# Varying a minibinder against NinB, step by step

An exposed stretch of β-sheet poses a mixed chemical problem. Its edge offers backbone groups for hydrogen bonding, while its side chains set greasy patches beside charges that are costly to take out of water. The target here, the NinB protein, presents such a site, and a 69-residue minibinder meets it with a strand, a helix and several loops. All structures, and all judgments of whether binding rises, falls or holds, are computed rather than measured.

Target sequence: MIGGMIGTAEEIIHWLFEQPKGEQLYEINERKRKRTLTQNAYYWAMLNQLGRVLKMPTSELHFRMLKEHAPYEVVSVRSDIDVSGYFRYFEEIGTGFAGGREFTHYRVYKGSSHMDSAEFSRLIDGAREECEAQGISVLTREEIARLRYVEVEG

Starting binder: VDLDDATAVPRRRVTLPDGRVLEFSGLLNSAGDVLMVRGRLREPLSPAEEREYIRVMDRVLDEFAREAR

Backbone model:
């Protein structure tokens, strides 16, 4: 038997009748929104603390973390195009010409929701370093890594 | 001008002097004008690497513009 079941009561009853009979144990829980402490939640908690200390919005702090630690692309867009509807975290870095048209070059930073584990770990480490510089108490790297192994049941 | 009306062009690969391979893609409008070109990177660039990247980007822009004509 692999995995579990999410469904209405009727769907769960039907699924249970299809399972092998024996000593296998099942846990059935009402599906509810839950708060879990994860690496992502801890990152934002650190930014919230930094924001209070530095008197800065968390969005600005997040952008600073991205600029220092995140991968980015260089994207060239024709200069008459407003990119603010297409890129979230970006900065202009120059211009060029092609085909008789001016193009603007941007750094476009990878948002944290698109990062793999190694990329996000570097972002967390950056936030930890800034917290430590401000005297804010933080978890160790090992403690943060363990957050991914803890599940909270409702 | 609006990127939502654009269509994608075939990807192009370029090898940087340091041996990294970039894959560029672009967007055209219905008239064939190049609107955007992007290259994929895995790591942050140093200022010197970024300037080289931009020179490559400008070359790729010219190539797409010529091909679209």
């Amino acid at each position: 038997m692999i995995g579990g079941m999410i469904g209405t009561a009727e769907e769960i009853i039907h699924w249970l009748f299809e399972q092998p009979k024996g000593e296998q144990l099942y846990e059935i829980n009402e599906r509810k929104r839950k708060r879990t402490l994860t690496q992502n939640a801890y990152y934002w908690a650190m930014l919230n603390q930094l924001g209070r200390v530095l008197k800065m919005p968390t969005s600005e702090l997040h952008f600073r973390m991205l600029k220092e630690h995140a991968p980015y692309e260089v994207v060239s867009v024709r200069s008459d195009i407003d990119v603010s509807g297409y890129f979230r975290y970006f900065e202009e870095i120059g211009t060029g010409f092609a085909g008789g048209r001016e193009f603007t070059h941007y750094r476009v930073y990878k948002g944290s929701s698109h990062m793999d584990s190694a990329e996000f770990s570097r972002l967390i480490d950056g936030a930890r370093e800034e917290c430590e510089a401000q005297g804010i108490s933080v978890l160790t790297r090992e403690e943060i890594a363990r957050l991914r192994y803890v599940e909270v049941e409702g | 001008v609006d990127l939502d009306d654009a269509t994608a062009v075939p990807r192009r690969r370029v090898t940087l002097p340091d041996g990294r391979v970039l894959e560029f893609s672009g967007l055209l409008n219905s008239a064939g004008d190049v609107l955007m070109v992007r290259g994929r990177l895995r790591e942050p660039l140093s200022p010197a690497e970024e300037r080289e990247y931009i020179r490559v980007m400008d070359r790729v822009l010219d190539e797409f513009a010529r091909e679209a004509r």

In the starting model, the binder's third strand pairs with NinB's Ser76 and Arg78, its helix lies across the sheet, and its N-terminal loop reaches NinB's Ile81 and Tyr86. Each step is compared with the working design, the best variant up to that point. Residues belong to the binder unless assigned to the target.

## Step 1: p.Val1Glu, p.Val34Trp and p.Tyr53Arg

Introducing p.Val1Glu, p.Val34Trp and p.Tyr53Arg is predicted to lower binding. Beforehand, Val1 rests against the target's Arg78, Asp80 and Ile81, Val34 meets its Phe103, and Tyr53 hydrogen-bonds to its Val74 backbone. The variant cannot be placed reliably on NinB, so there are no new contacts to interpret and no single mutation to blame. The starting binder remains the working design.

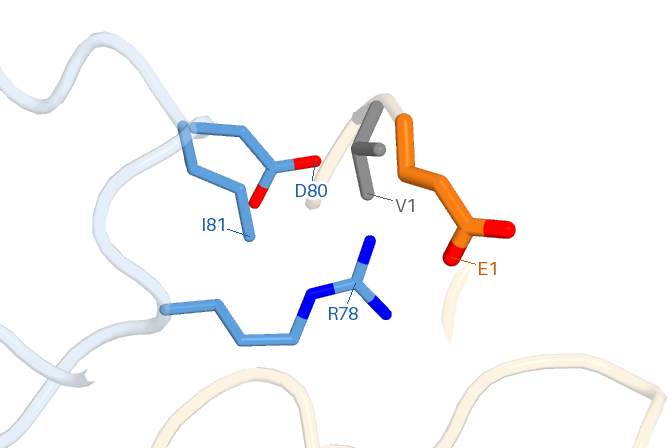
The p.Val1Glu site, with the old side chain gray, the new one orange, and target residues Arg78, Asp80 and Ile81 blue. These views use one predicted model apiece and draw its polar contacts as dashes; only those that persist from model to model count as bonds in the text.

## Step 2: p.Leu61Ile

In the model, p.Leu61Ile makes the design bind NinB far better. Both isomers sit against the target's Ala98 and Phe103 from this helix position, and nearby Met57 gains contact with the target's Val75. Isoleucine branches closer to the backbone, which may seat the helix more snugly, although the contacts hardly explain so large an effect. The mutation is carried forward.

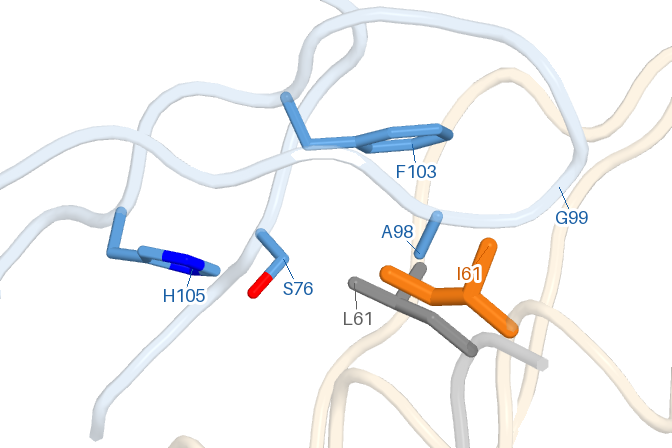
The p.Leu61Ile site with target residues Ala98, Phe103 and His105.

## Step 3: p.Met36Glu

The computed call for p.Met36Glu is that binding stays about flat. Methionine reaches from the binder's strand to the target's Val75 and Val77. Glutamate keeps only the first contact, and Met57 loses its own contact with that valine. The methylene groups of glutamate may replace enough of methionine's nonpolar surface to get by. The working design keeps Met36.

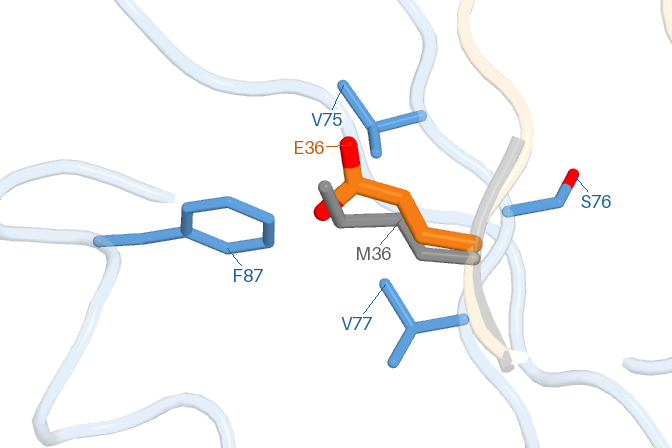
The p.Met36Glu site with target residues Val75, Val77 and Phe87.

## Step 4: p.Tyr53Arg

The p.Tyr53Arg variant is predicted to be a stronger binder than the working design. On the helix, arginine lies against the target's Val74 as tyrosine does. The new contacts come from Arg42, which now touches the target's Tyr72 and Glu73 and forms a salt bridge with the latter, so the benefit may be indirect. Arg53 is adopted. It also appears in the unfavorable trio of step 1, showing how a group can hide a useful member.

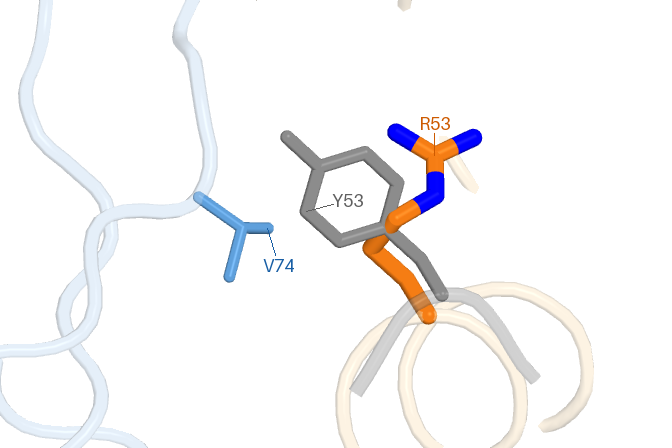
The p.Tyr53Arg site with target residue Val74.

## Step 5: p.Leu35Trp, p.Leu41His and p.Ala65Thr

Introducing p.Leu35Trp, p.Leu41His and p.Ala65Thr is expected to lower binding sharply. Locally, each gains something. Trp35 keeps the backbone bond to the target's Arg78 and also leans on that residue, His41 hydrogen-bonds to the target's Tyr72 backbone, and Thr65 settles against the target's Gly99.

The N-terminal loop, however, loses ground: Val1 leaves the target's Asp80, and Leu3 gives up both the target's Ile81 and its backbone bond to the target's Tyr86. The bulky indole may crowd this loop, though its effect is not isolated. All three mutations are dropped.

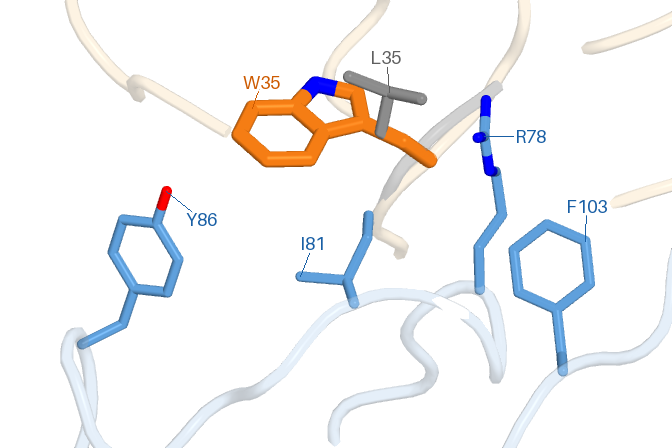
The p.Leu35Trp site with target residues Arg78, Ile81 and Tyr86.

## Step 6: p.Asp2Ser, p.Gly39Leu and p.Asp58Glu

Together, p.Asp2Ser, p.Gly39Leu and p.Asp58Glu make the modelled design bind better. Leu39 forms a backbone hydrogen bond with the target's Val74, which glycine only grazes, perhaps because a less flexible residue steadies the strand. On the helix, the longer Glu58 retains contact with the target's Ala98 and the hydrogen bond to its His105, while adding packing against that histidine.

Ser2 loses the hydrogen bond to the target's Tyr86, but Asp4 supplies one. Arg42 releases the target's Tyr72 and Glu73 as Leu41 and Arg38 move against them. All three mutations enter the working design and share the credit.

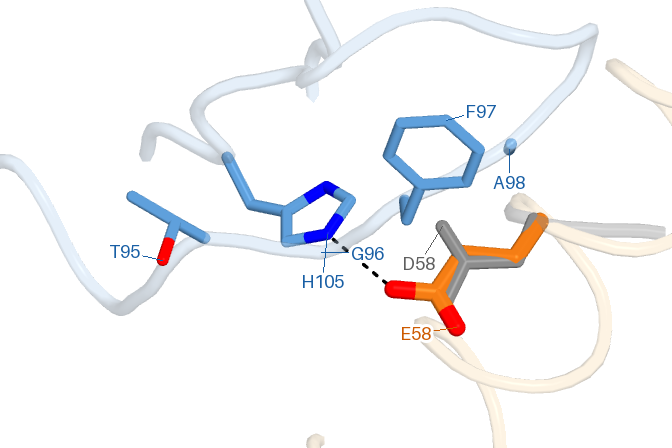
The p.Asp58Glu site with target residues Phe97, Ala98 and His105.

## Step 7: p.Leu39Gln, p.Leu41Phe and p.Leu45Ile

For p.Leu39Gln, p.Leu41Phe and p.Leu45Ile, the call is that predicted binding is down. Gln39 preserves the strand pairing, and Phe41 touches the target's Val74 as well as its Tyr72. Ile45 loses the loop's backbone bond to that tyrosine, although Glu50 gains a hydrogen bond to it, and Arg38 loses packing with the target's Glu73. A shifted loop or the loss of leucine's nonpolar surface at position 39 could be responsible. None is kept.

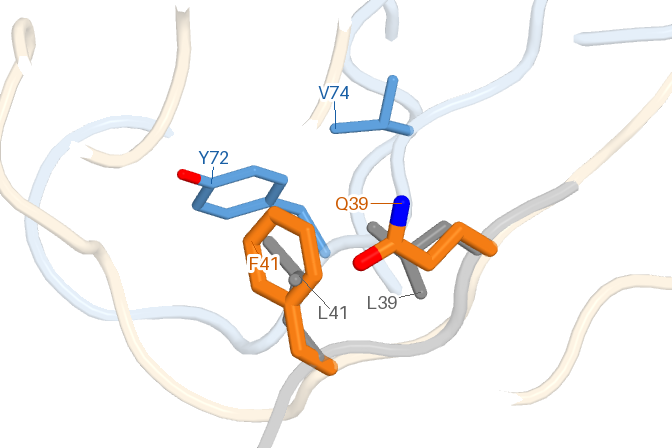
The p.Leu41Phe and p.Leu39Gln sites with target residues Tyr72 and Val74.

## Step 8: p.Leu39Tyr

The p.Leu39Tyr variant is computed to be a weaker binder than the working design. Tyrosine touches the target's Val74 but no longer makes the backbone bond to it. Along the same strand, Met36 loses the target's Phe87 and Arg38 loses packing with its Glu73. The large ring probably disturbs the way the two strands lie together. Leu39 stays.

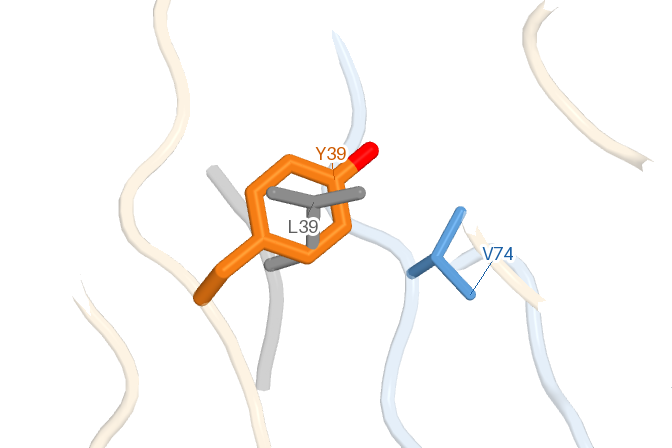
The p.Leu39Tyr site with target residue Val74.

## Step 9: p.Arg38Phe

Introducing p.Arg38Phe is predicted to reduce binding. From the strand, arginine lies along the target's Glu73 and Val75 and pairs its charge with the glutamate. Phenylalanine retains only the valine contact. A rigid, uncharged ring seems a poor match for this half-acidic, half-greasy patch, and the mutation is set aside.

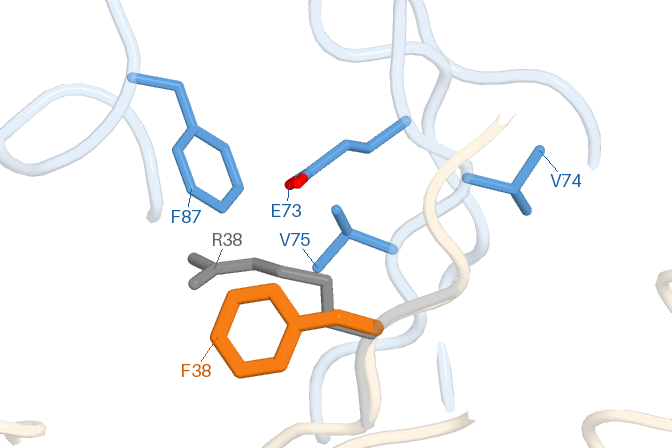
The p.Arg38Phe site with target residues Glu73, Val75 and Phe87.

## Step 10: p.Arg38Ile

With p.Arg38Ile, the design is expected to bind much as before. Isoleucine cannot form the salt bridge either, yet it stays in contact with both Glu73 and Val75 of the target. Lost charge alone therefore does not explain step 9. Shape appears to matter, and a β-branched residue well suited to strands may offset the missing ion pair. The working design retains Arg38.

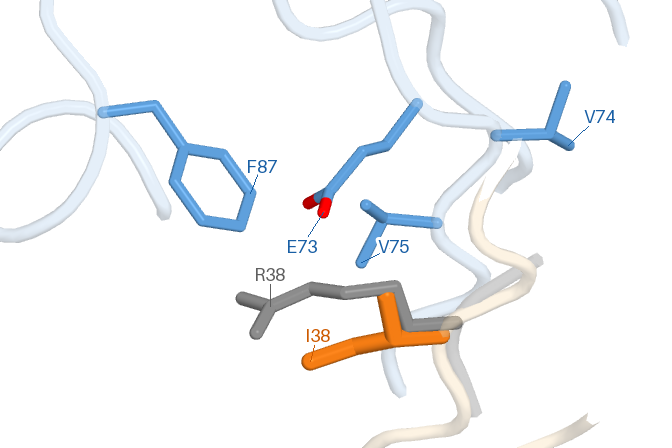
The p.Arg38Ile site with target residues Glu73, Val75 and Phe87.

## Step 11: p.Asp4Trp, p.Val34Gln and p.Leu39His

The call for p.Asp4Trp, p.Val34Gln and p.Leu39His is a steep fall in computed binding. Trp4 trades a hydrogen bond to the target's Tyr86 for packing, and Gln34 puts a polar amide beside the target's Phe103. His39 keeps the backbone pairing, but Met36 loses the target's Phe87. Gains elsewhere, including a salt bridge from Asp33 to the target's Arg101, do not compensate. Placing polar groups on nonpolar surface is one plausible cost. The trio is discarded.

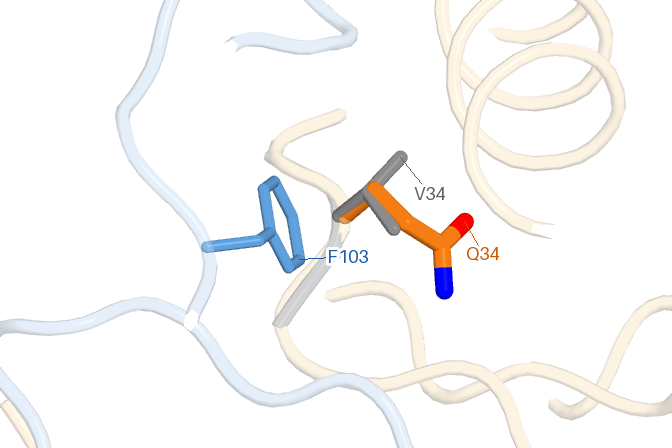
The p.Val34Gln site with target residue Phe103.

## Step 12: p.Val37Tyr, p.Arg38Tyr and p.Glu58Met

The variant with p.Val37Tyr, p.Arg38Tyr and p.Glu58Met is predicted to be a far weaker binder. Tyr37 maintains the backbone bond to the target's Ser76, while Tyr38, like phenylalanine, holds the target's Val75 and loses its Glu73. Met58 spreads over more of the sheet but forfeits the hydrogen bond to the target's His105, and Asp33 loses a salt bridge to the target's Arg78. Added packing apparently cannot repay these combined polar losses. The working design is unchanged.

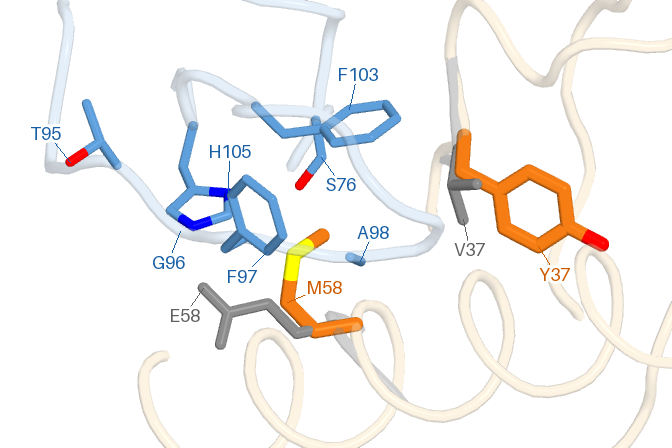
The p.Glu58Met and p.Val37Tyr sites with target residues Ser76, Ala98, Phe103 and His105.

## Step 13: p.Met57Ile

Introducing p.Met57Ile is expected to leave binding essentially intact. Methionine extends from the helix to the target's Val74 and Ser76, whereas the shorter isoleucine reaches only the valine. This suggests that the serine contact contributes little. Met57 remains.

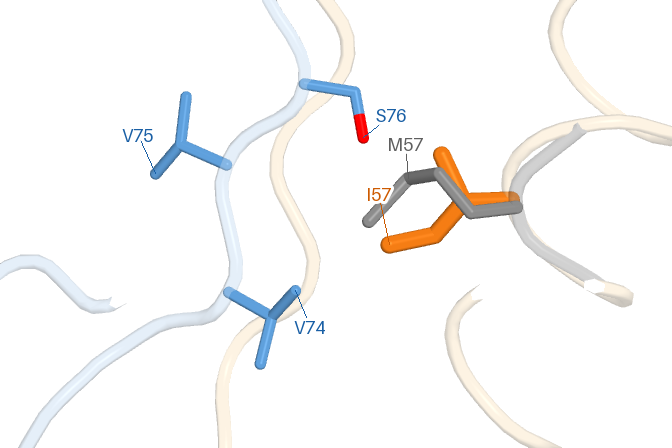
The p.Met57Ile site with target residues Val74, Val75 and Ser76.

## Step 14: p.Val1Met

In the model, p.Val1Met makes the design bind no differently to speak of. Either side chain rests on the target's Asp80 and Ile81, and a chain end probably has room for the extra length. Val1 is retained.

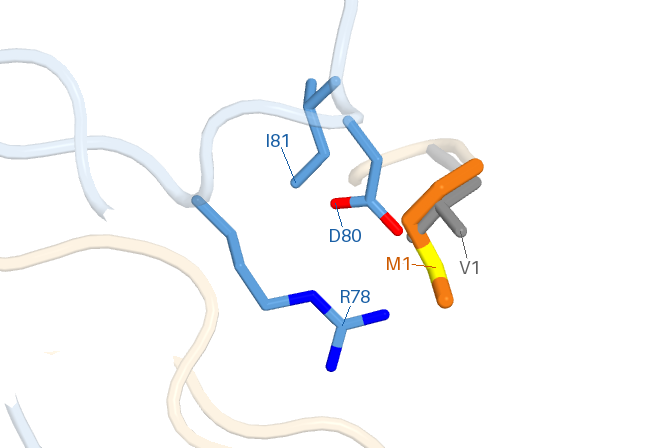
The p.Val1Met site with target residues Arg78, Asp80 and Ile81.

## Step 15: p.Leu3Val, p.Asp62Leu and p.Ala65Thr

For p.Leu3Val, p.Asp62Leu and p.Ala65Thr, predicted binding is roughly flat. Val3 preserves leucine's contacts with the target's Ile81 and Tyr86, including the backbone bond, and Ser2 replaces Asp4 as a hydrogen-bond partner of that tyrosine. On the helix, Leu62 loses a hydrogen bond to the target's Gly99 backbone, while Thr65 touches that glycine as alanine does. Arg38 also loses packing with the target's Glu73. These effects may be small or may cancel, and none of the mutations is adopted.

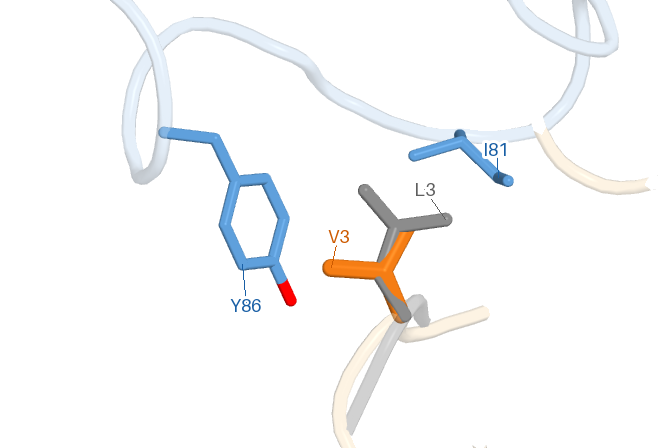
The p.Leu3Val site with target residues Ile81 and Tyr86.

## Step 16: p.Val37Leu

The p.Val37Leu variant is computed to bind about as well as the working design. Its bond to the target's Ser76 runs through the backbone, which likely explains why another aliphatic side chain serves. Met57 shifts from the target's Ser76 to its Val75 at no evident cost. Val37 stays.

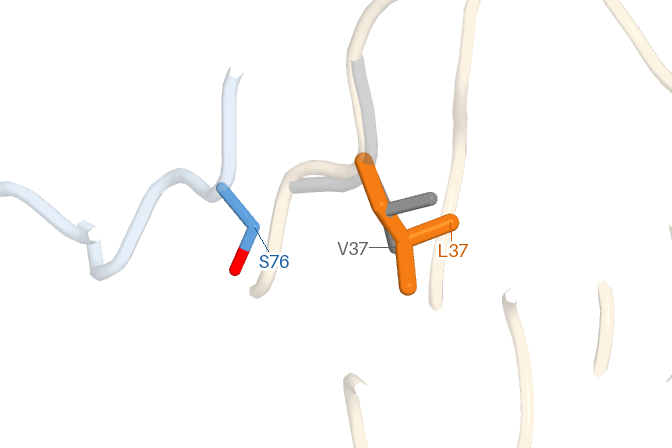
The p.Val37Leu site with target residue Ser76.

## The resulting design and what NinB asks of a binder

The best design overall is the one from step 6, carrying p.Asp2Ser, p.Gly39Leu, p.Tyr53Arg, p.Asp58Glu and p.Leu61Ile. It is predicted to bind far better than the start, and its interface is modelled with confidence.

Final binder: VSLDDATAVPRRRVTLPDGRVLEFSGLLNSAGDVLMVRLRLREPLSPAEERERIRVMERVIDEFAREAR

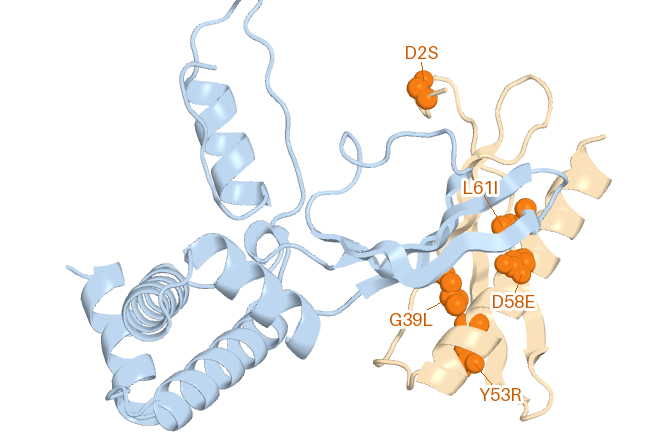
The whole final complex, with NinB pale blue, the binder pale orange, and side chains that differ from the start as orange spheres.

The predictions favor a strand whose positions 35, 37 and 39 pair with the backbone of NinB's Arg78, Ser76 and Val74. Aliphatic side chains suit it: leucine at 35 and 39, and valine or leucine at 37. Position 38 takes arginine or isoleucine to cover the target's Glu73 and Val75.

On the helix, they most clearly favor isoleucine at 61, against the target's Ala98 and Phe103. Arginine at 53 is preferred to tyrosine, though it is not among the final direct contacts. Glutamate at 58, bonded to the target's His105, has support only from grouped mutations. In the loops, the favored designs keep a nonpolar residue at 34 and backbone bonds from positions 3 and 45 to the target's Tyr86 and Tyr72. Positions 1, 36 and 57 show some latitude.

The predictions argue against aromatic rings at 38 and 39 and, less certainly, against bulky rings at 35 and 37. Extra local contacts are a poor bargain when hydrogen bonds elsewhere in the interface are lost along with them.